Student: A phenylalanine sits in a loop of the target, a RelE/ParE family toxin of a type II toxin-antitoxin system from Pseudomonadota, and a 65-residue minibinder lays two helices around it.

Target: MTTAKVIFGPEVDAAMVRLIDFVSVDEIPDVVHFLEQVQTRLVKALATFPQSGAPFQGDVRMFAVSGYTFLYEYHAPTNEVHILSMIAPGQDWR

Starting binder: NPKPNAKYSEVDEAALEGQERAFVAKGQEMVAEGKSREEIQKMLNSLVDVFGEKYVERVFEKTFN

This is the structural model for those sequences.
Amino acid sequence: MTTAKVIFGPEVDAAMVRLIDFVSVDEIPDVVHFLEQVQTRLVKALATFPQSGAPFQGDVRMFAVSGYTFLYEYHAPTNEVHILSMIAPGQDWR
Amino acid sequence: NPKPNAKYSEVDEAALEGQERAFVAKGQEMVAEGKSREEIQKMLNSLVDVFGEKYVERVFEKTFN
């Protein structure tokens, strides 16, 4: 069993930047470190178990980790997981 | 498909339940393929850093029950 390559899309990067934008200067290093840990956990889980996310809509799956929910697709021919968006705790994801 | 109108906590709960079932199903698939308990434990232990030891223990137990 080979691990899937996990690719983060630009919307996820933008969402993380927006979260940091509301953080006080003193807290930024801790928040950045926490978000990096969340990304690492997501990658560990989905690289090994790319089809473990619950069905969301169409080919899109949802995966919850560390209080965040990520929407992603798995592309079997290339063995790639494409992370499409991130929903923060308390965010309205409609 | 109707747009989700649930609170975030309810969607998160559905995602967590679905992904746990998927991990259990993957473990059960490995059993059917003839993988050893040790091989299955090693694979599921990759999730310890993600969800903790108690979570992995639960998935492992459900795989074999």
């Amino acid at each position: 069993m080979t691990t899937a390559k996990v690719i983060f899309g630009p919307e996820v990067d933008a969402a993380m930047v927006r979260l940091i934008d509301f953080v006080s200067v003193d807290e930024i290093p801790d928040v950045v470190h926490f978000l990096e840990q969340v990304q690492t956990r997501l990658v560990k889980a989905l690289a090994t178990f790319p089809q473990s996310g619950a069905p969301f809509q169409g080919d899109v799956r949802m995966f919850a980790v560390s209080g965040y929910t990520f929407l992603y697709e798995y592309h079997a021919p290339t063995n790639e997981v494409h992370i499409l968006s991130m929903i923060a705790p308390g965010q309205d994801w409609r | 498909n109707p747009k989700p109108n649930a609170k975030y906590s309810e969607v998160d709960e559905a995602a967590l339940e679905g992904q746990e079932r998927a991990f259990v199903a993957k473990g059960q698939e490995m059993v059917a393929e003839g993988k050893s308990r040790e091989e299955i434990q090693k694979m599921l232990n990759s999730l310890v850093d993600v969800f903790g030891e108690k979570y992995v223990e639960r998935v492992f137990e459900k795989t074999f029950n």

Tutor: That is the target's Phe49. Every structure here, and every gain, loss or tie, is a computed estimate rather than a measurement. Substitutions are always in the binder, and each design is compared with the template, the best so far.

Student: Is it correct that Leu47Met outperforms the template?

Tutor: No, it is predicted to underperform badly. Leu47, in the second helix, packs against the target's Ala45 and Phe49. Methionine yields no reliable pose, so perhaps this spot needs leucine's particular shape.

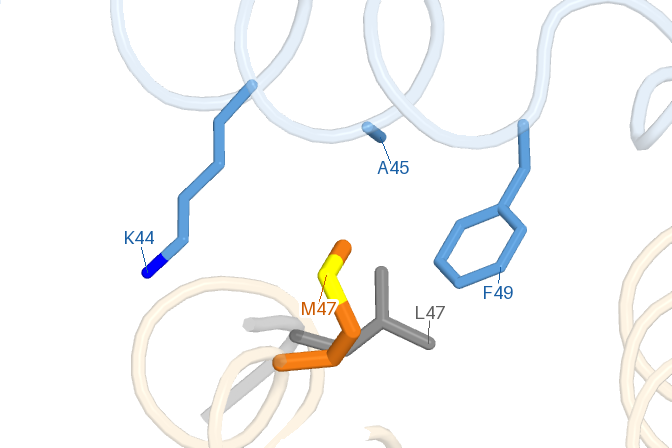
Leu47Met near target Lys44, Ala45 and Phe49, with the old side chain gray, the new one orange and the target's residues blue. The close-ups each come from a single predicted structure, whose polar contacts are dashed; a bond that most other predictions lack is treated as absent in the text.

Student: Which way does Gln19Leu move binding?

Tutor: Sharply downward, by prediction. From the first helix, Gln19 rests on the target's Phe63 and Ala64 and hydrogen-bonds to the Ala64 backbone. Leucine's side chain cannot make that bond, which may be why its pose is uncertain.

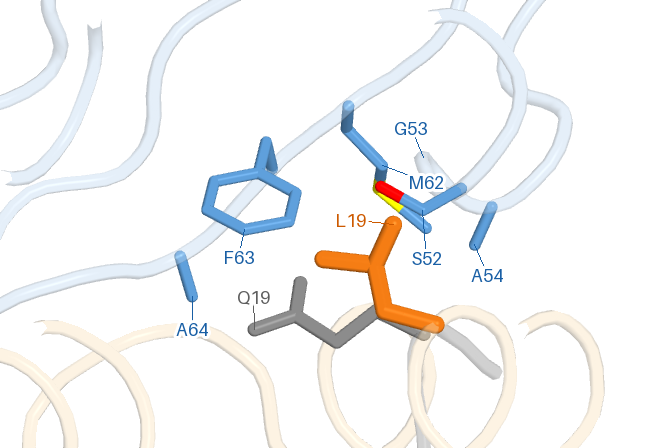
Gln19Leu laid onto the earlier pose, near target Met62, Phe63 and Ala64.

Student: Is Pro4Ala favourable?

Tutor: It is predicted to be neutral. Neither residue in this N-terminal loop position holds the target steadily. The binder's Tyr8 loses some contacts, at no apparent cost.

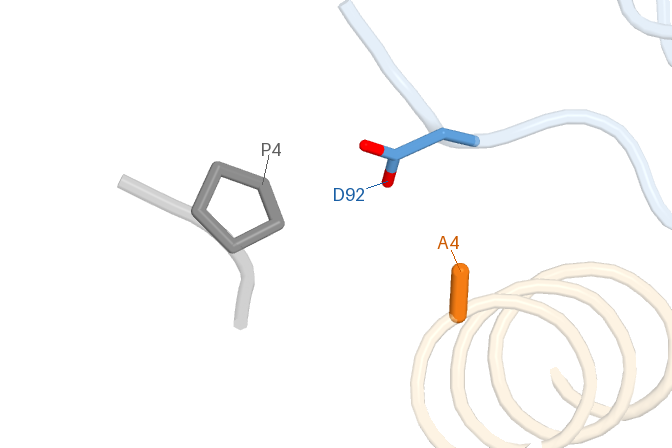
Pro4Ala near target Asp92, with the old binder laid onto the new pose.

Student: Verdict on Leu47Phe?

Tutor: Strongly detrimental in the model. The ring keeps the target's Ala45 and Phe49 and adds Lys44 and Thr48, while the binder's Val50 loses Ala45. New hydrogen bonds appear elsewhere too, so extra contacts need not mean a better fit.

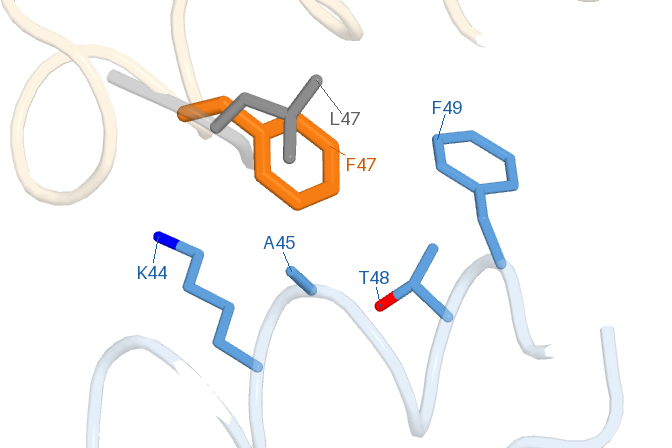
Leu47Phe with target Lys44, Ala45, Thr48 and Phe49.

Student: I only have budget for improvements. Does Ala15Gly qualify?

Tutor: It doesn't; predicted binding falls steeply. Ala15, in the first helix, lies against the target's Met62. Glycine removes that methyl group and may loosen the helix, and no dependable pose emerges.

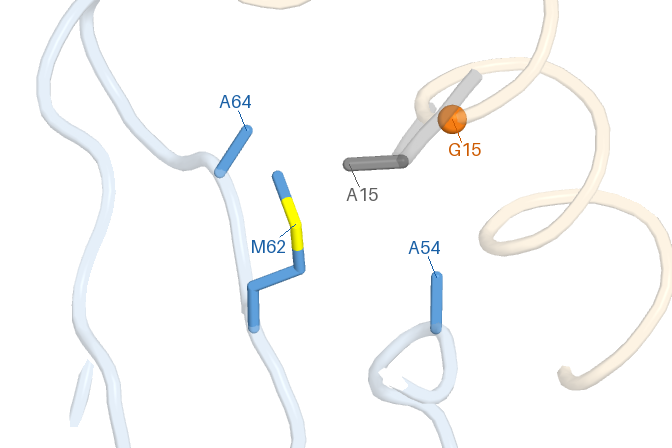
Ala15Gly with target Ala54, Met62 and Ala64.

Student: Does Leu44Asn outperform the template?

Tutor: No, it is predicted to underperform. Both side chains, in the second helix, only graze the target's Phe49. A polar amide may suit this hydrophobic neighbourhood less well, though the local contacts don't settle it.

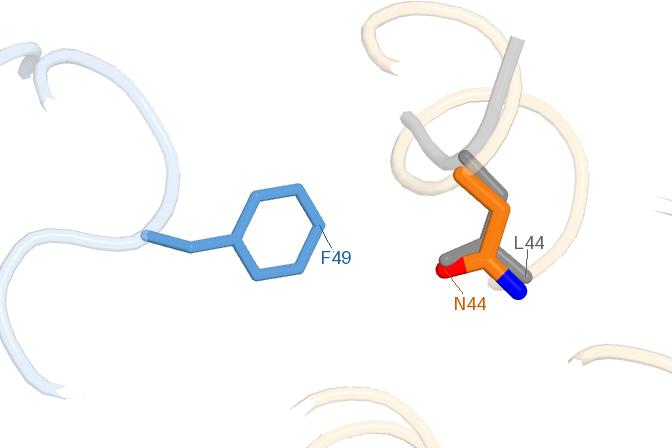
Leu44Asn beside target Phe49.

Student: What direction does Ala15His take?

Tutor: Far downward in predicted binding. Where alanine meets the target's Met62, histidine gives no trustworthy pose. Taken with glycine, this suggests a space suited to a methyl group and too tight for a ring.

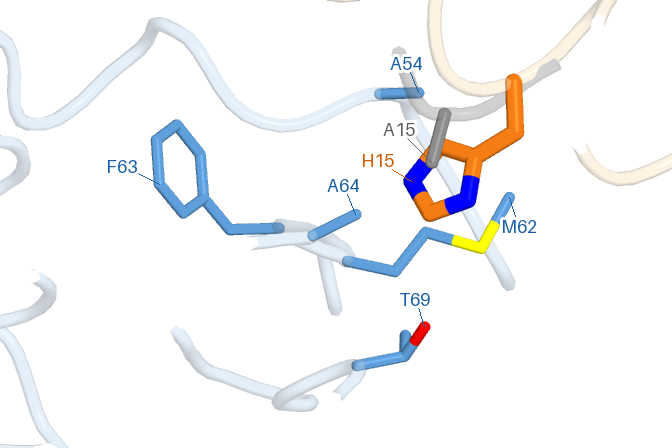
Ala15His near target Ala54, Met62 and Ala64.

Student: Is Asp12Tyr a favourable change?

Tutor: Yes, it is predicted to be favourable. Asp12, in the first helix, hardly reaches the target's Ala64 and Thr69. Tyrosine packs against Ala64, Gly67 and Tyr68 and hydrogen-bonds to the Gly67 backbone, apparently covering surface that a short, charged side chain leaves unused. This design becomes the template.

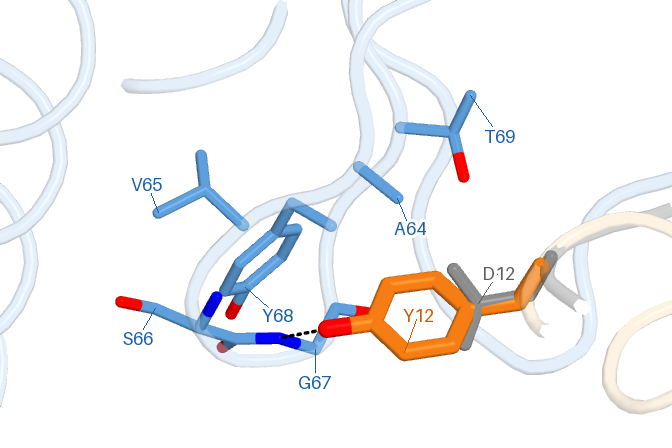
Asp12Tyr with target Ala64, Gly67, Tyr68 and Thr69.

Student: Your verdict on Leu44Val?

Tutor: Heavily detrimental, as modelled. In this template Leu44 packs against the target's Phe49. Valine has no stable contact, probably because it is too short, and its branching near the backbone suits helices less well.

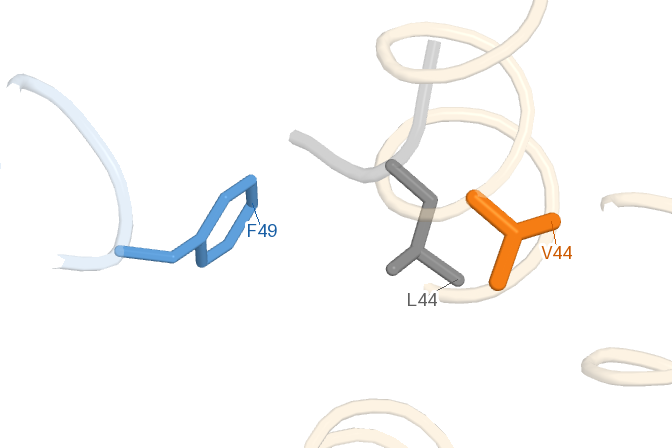
Leu44Val beside target Phe49.

Student: Does Asp49Tyr earn a place in my budget?

Tutor: It doesn't; predicted binding is flat. The binder's Asp49, in the second helix, forms a salt bridge with the target's Lys44. Tyrosine instead lies along Thr40, Arg41 and Lys44, with a backbone hydrogen bond to Arg41. The trade seems even, so aspartate stays.

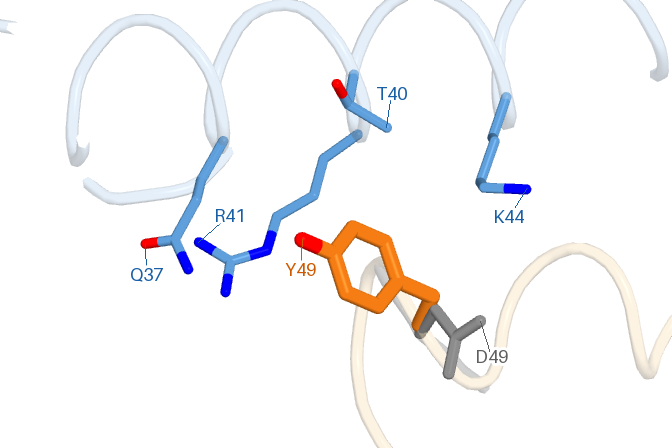
Asp49Tyr with target Thr40, Arg41 and Lys44.

Student: Would I be correct that Val50Tyr beats the template?

Tutor: No, it is predicted to do much worse. Val50, in the second helix, nestles against the target's Arg41, Lys44 and Ala45. Tyrosine cannot be placed with confidence and may simply be too bulky.

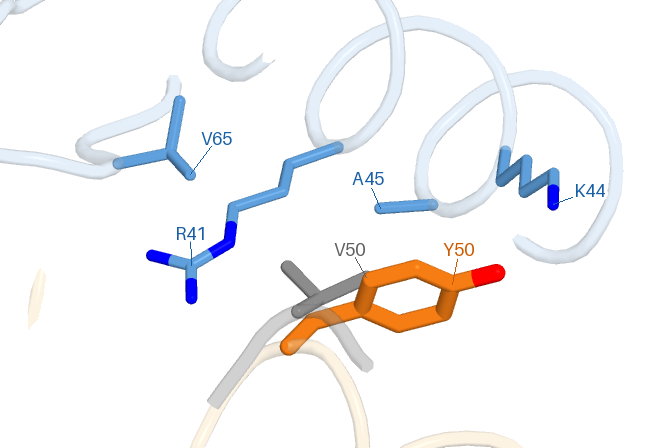
Val50Tyr with target Arg41, Lys44, Ala45 and Val65.

Student: Does Asn1Ser move binding up or down?

Tutor: Neither, by prediction. The terminal asparagine only brushes the target's Phe34, and serine has no lasting contact, so there seems little to lose.

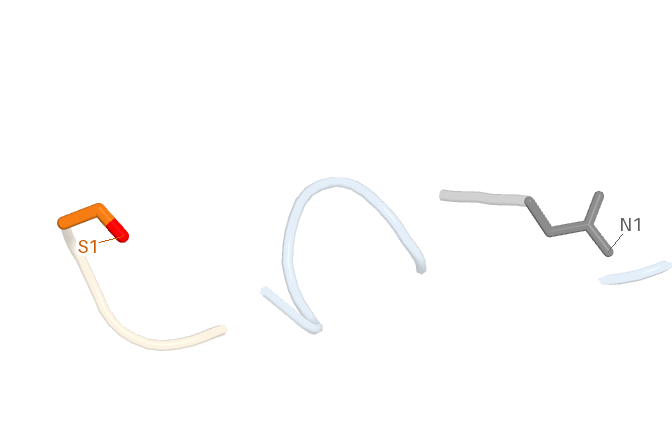
Asn1Ser, with the old binder laid onto the new pose and no target residue close enough to draw.

Student: Could Leu44Thr be favourable?

Tutor: No, it is predicted to be very unfavourable. Short, branched threonine gives up leucine's contact with the target's Phe49, as valine does. The binder's Lys26 also leaves that ring, and Tyr8 loses its hydrogen bonds to the target's Thr69, hinting at a wider disturbance.

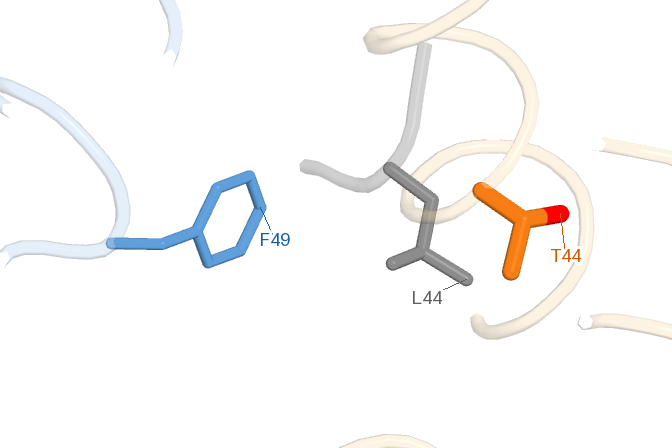
Leu44Thr beside target Phe49.

Student: And the verdict on Leu47Ile?

Tutor: Severely detrimental in the model. Isoleucine keeps the target's Phe49 but loses Ala45. Methionine, phenylalanine and isoleucine are all hydrophobic, so leucine's shape looks like the deciding feature.

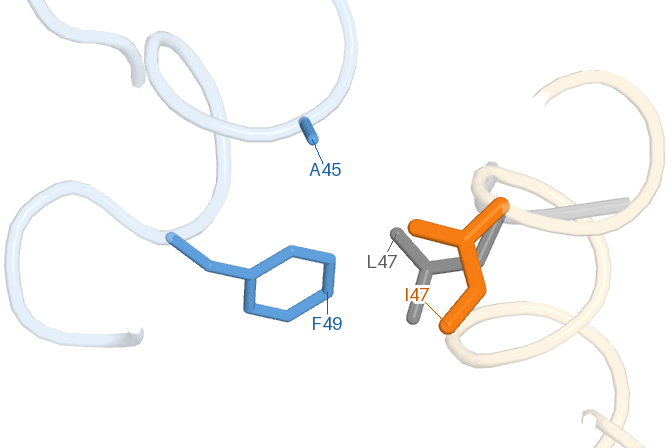
Leu47Ile with target Ala45 and Phe49.

Student: Does Phe23Val qualify as an improvement?

Tutor: It doesn't; predicted binding drops a long way. From the first helix, Phe23 spans the target's Phe49, Ser52 and Phe63. Valine loses Phe63, and new contacts elsewhere apparently cannot replace a ring linking two aromatic residues.

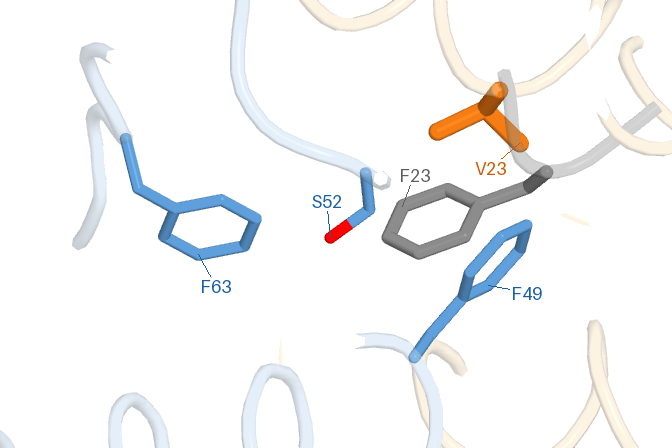
Phe23Val with target Phe49, Ser52 and Phe63.

Student: Is it correct that Leu44Ala outperforms the template?

Tutor: No, it is predicted to fall far behind. Alanine also loses the contact with the target's Phe49. Since alanine suits helices, helix preference alone cannot explain this position; leucine's hydrophobic reach probably matters, perhaps within the binder too.

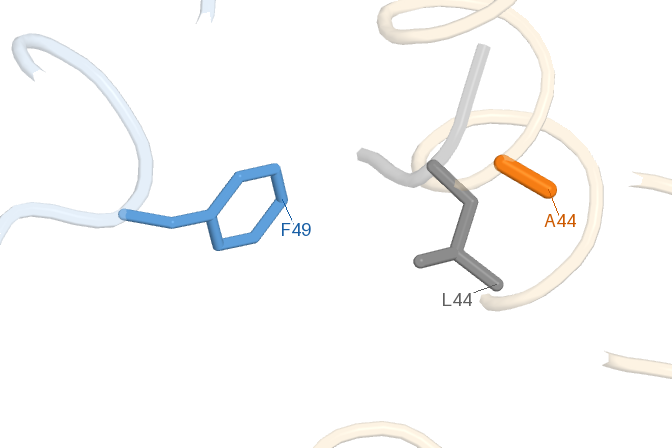
Leu44Ala beside target Phe49.

Student: In which direction does Lys3Leu shift binding?

Tutor: Upward, by prediction. In the N-terminal loop, lysine skims the target's Pro89 and Gly90, whereas leucine lightly touches Trp93. The binder's Pro2 and Pro4 lose the target's Pro89. A hydrophobic side chain may suit the tryptophan, but such faint contact hardly explains the gain. Leu3 joins Tyr12 in the template.

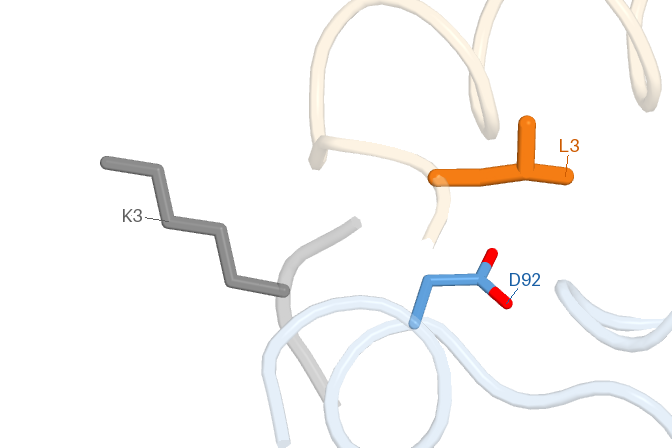
Lys3Leu near target Asp92, with the old binder laid onto the new pose.

Student: Would Ser46Val be favourable?

Tutor: Yes, the prediction is favourable. Ser46, in the second helix, has only glancing contact with the target's Lys44, Thr48 and Phe49. Valine packs against Thr48, plausibly meeting its methyl group and extending the hydrophobic patch. The template now includes Val46.

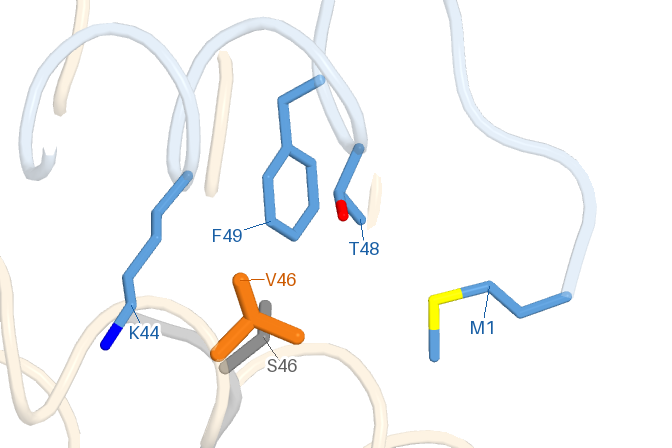
Ser46Val with target Lys44, Thr48 and Phe49.

Student: Verdict on Leu16Met?

Tutor: Neutral, as modelled. Both side chains reach from the first helix to the target's Ala64, so either seems adequate. Leucine stays.

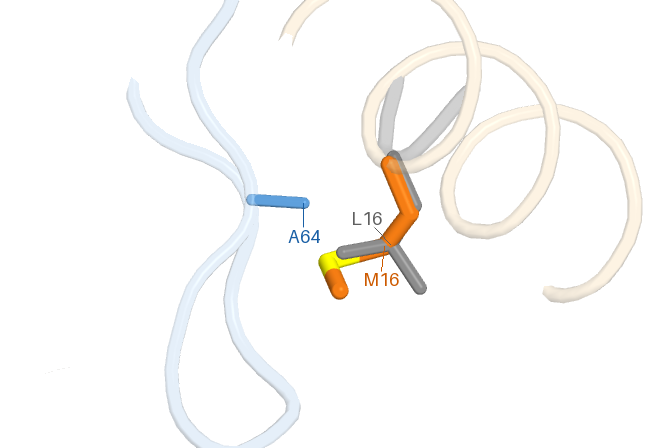
Leu16Met beside target Ala64.

Student: Which design is best overall?

Tutor: Lys3Leu/Asp12Tyr/Ser46Val, predicted to bind far better than the start, with a confidently modelled interface in which Leu3 now packs against the target's Trp93.

Final binder: NPLPNAKYSEVYEAALEGQERAFVAKGQEMVAEGKSREEIQKMLNVLVDVFGEKYVERVFEKTFN

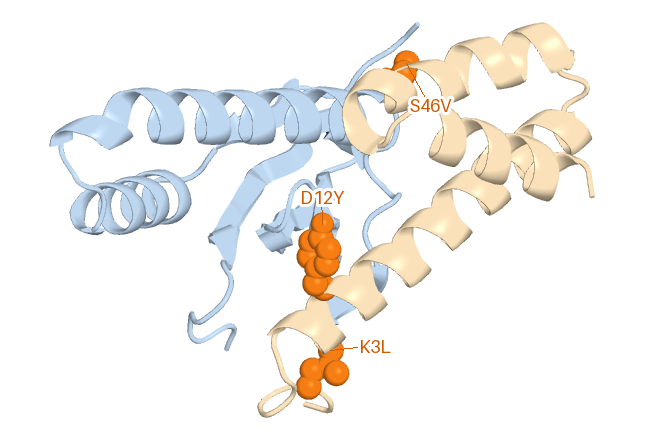
The final complex, with the target pale blue, the binder pale orange and the side chains that differ from the start as orange spheres.

Student: So what does this target want from a binder?

Tutor: The predictions favor a closely fitted hydrophobic surface around the target's Phe49: leucines at binder positions 44 and 47, and Phe23 reaching across to the target's Phe63. They favor compact side chains at binder positions 15 and 50, alanine against the target's Met62 and valine against its Ala45, along with Gln19 to bond to the target's Ala64 backbone. The binder's Tyr8 hydrogen-bonds to the target's Gly67, Thr69 and Ile87, though no substitution tests it.

The predicted gains come where a polar residue making little contact gives way to an aromatic or hydrophobic one: Tyr12 by the target's Gly67 and Tyr68, Val46 by its Thr48, and Leu3 by its Trp93. Binder positions 1, 4, 16 and 49 tolerate the alternatives tried. The models argue against shrinking residues 15, 23 or 44, putting rings at 15, 47 or 50, removing the amide at 19, or treating other hydrophobic residues as interchangeable with Leu47.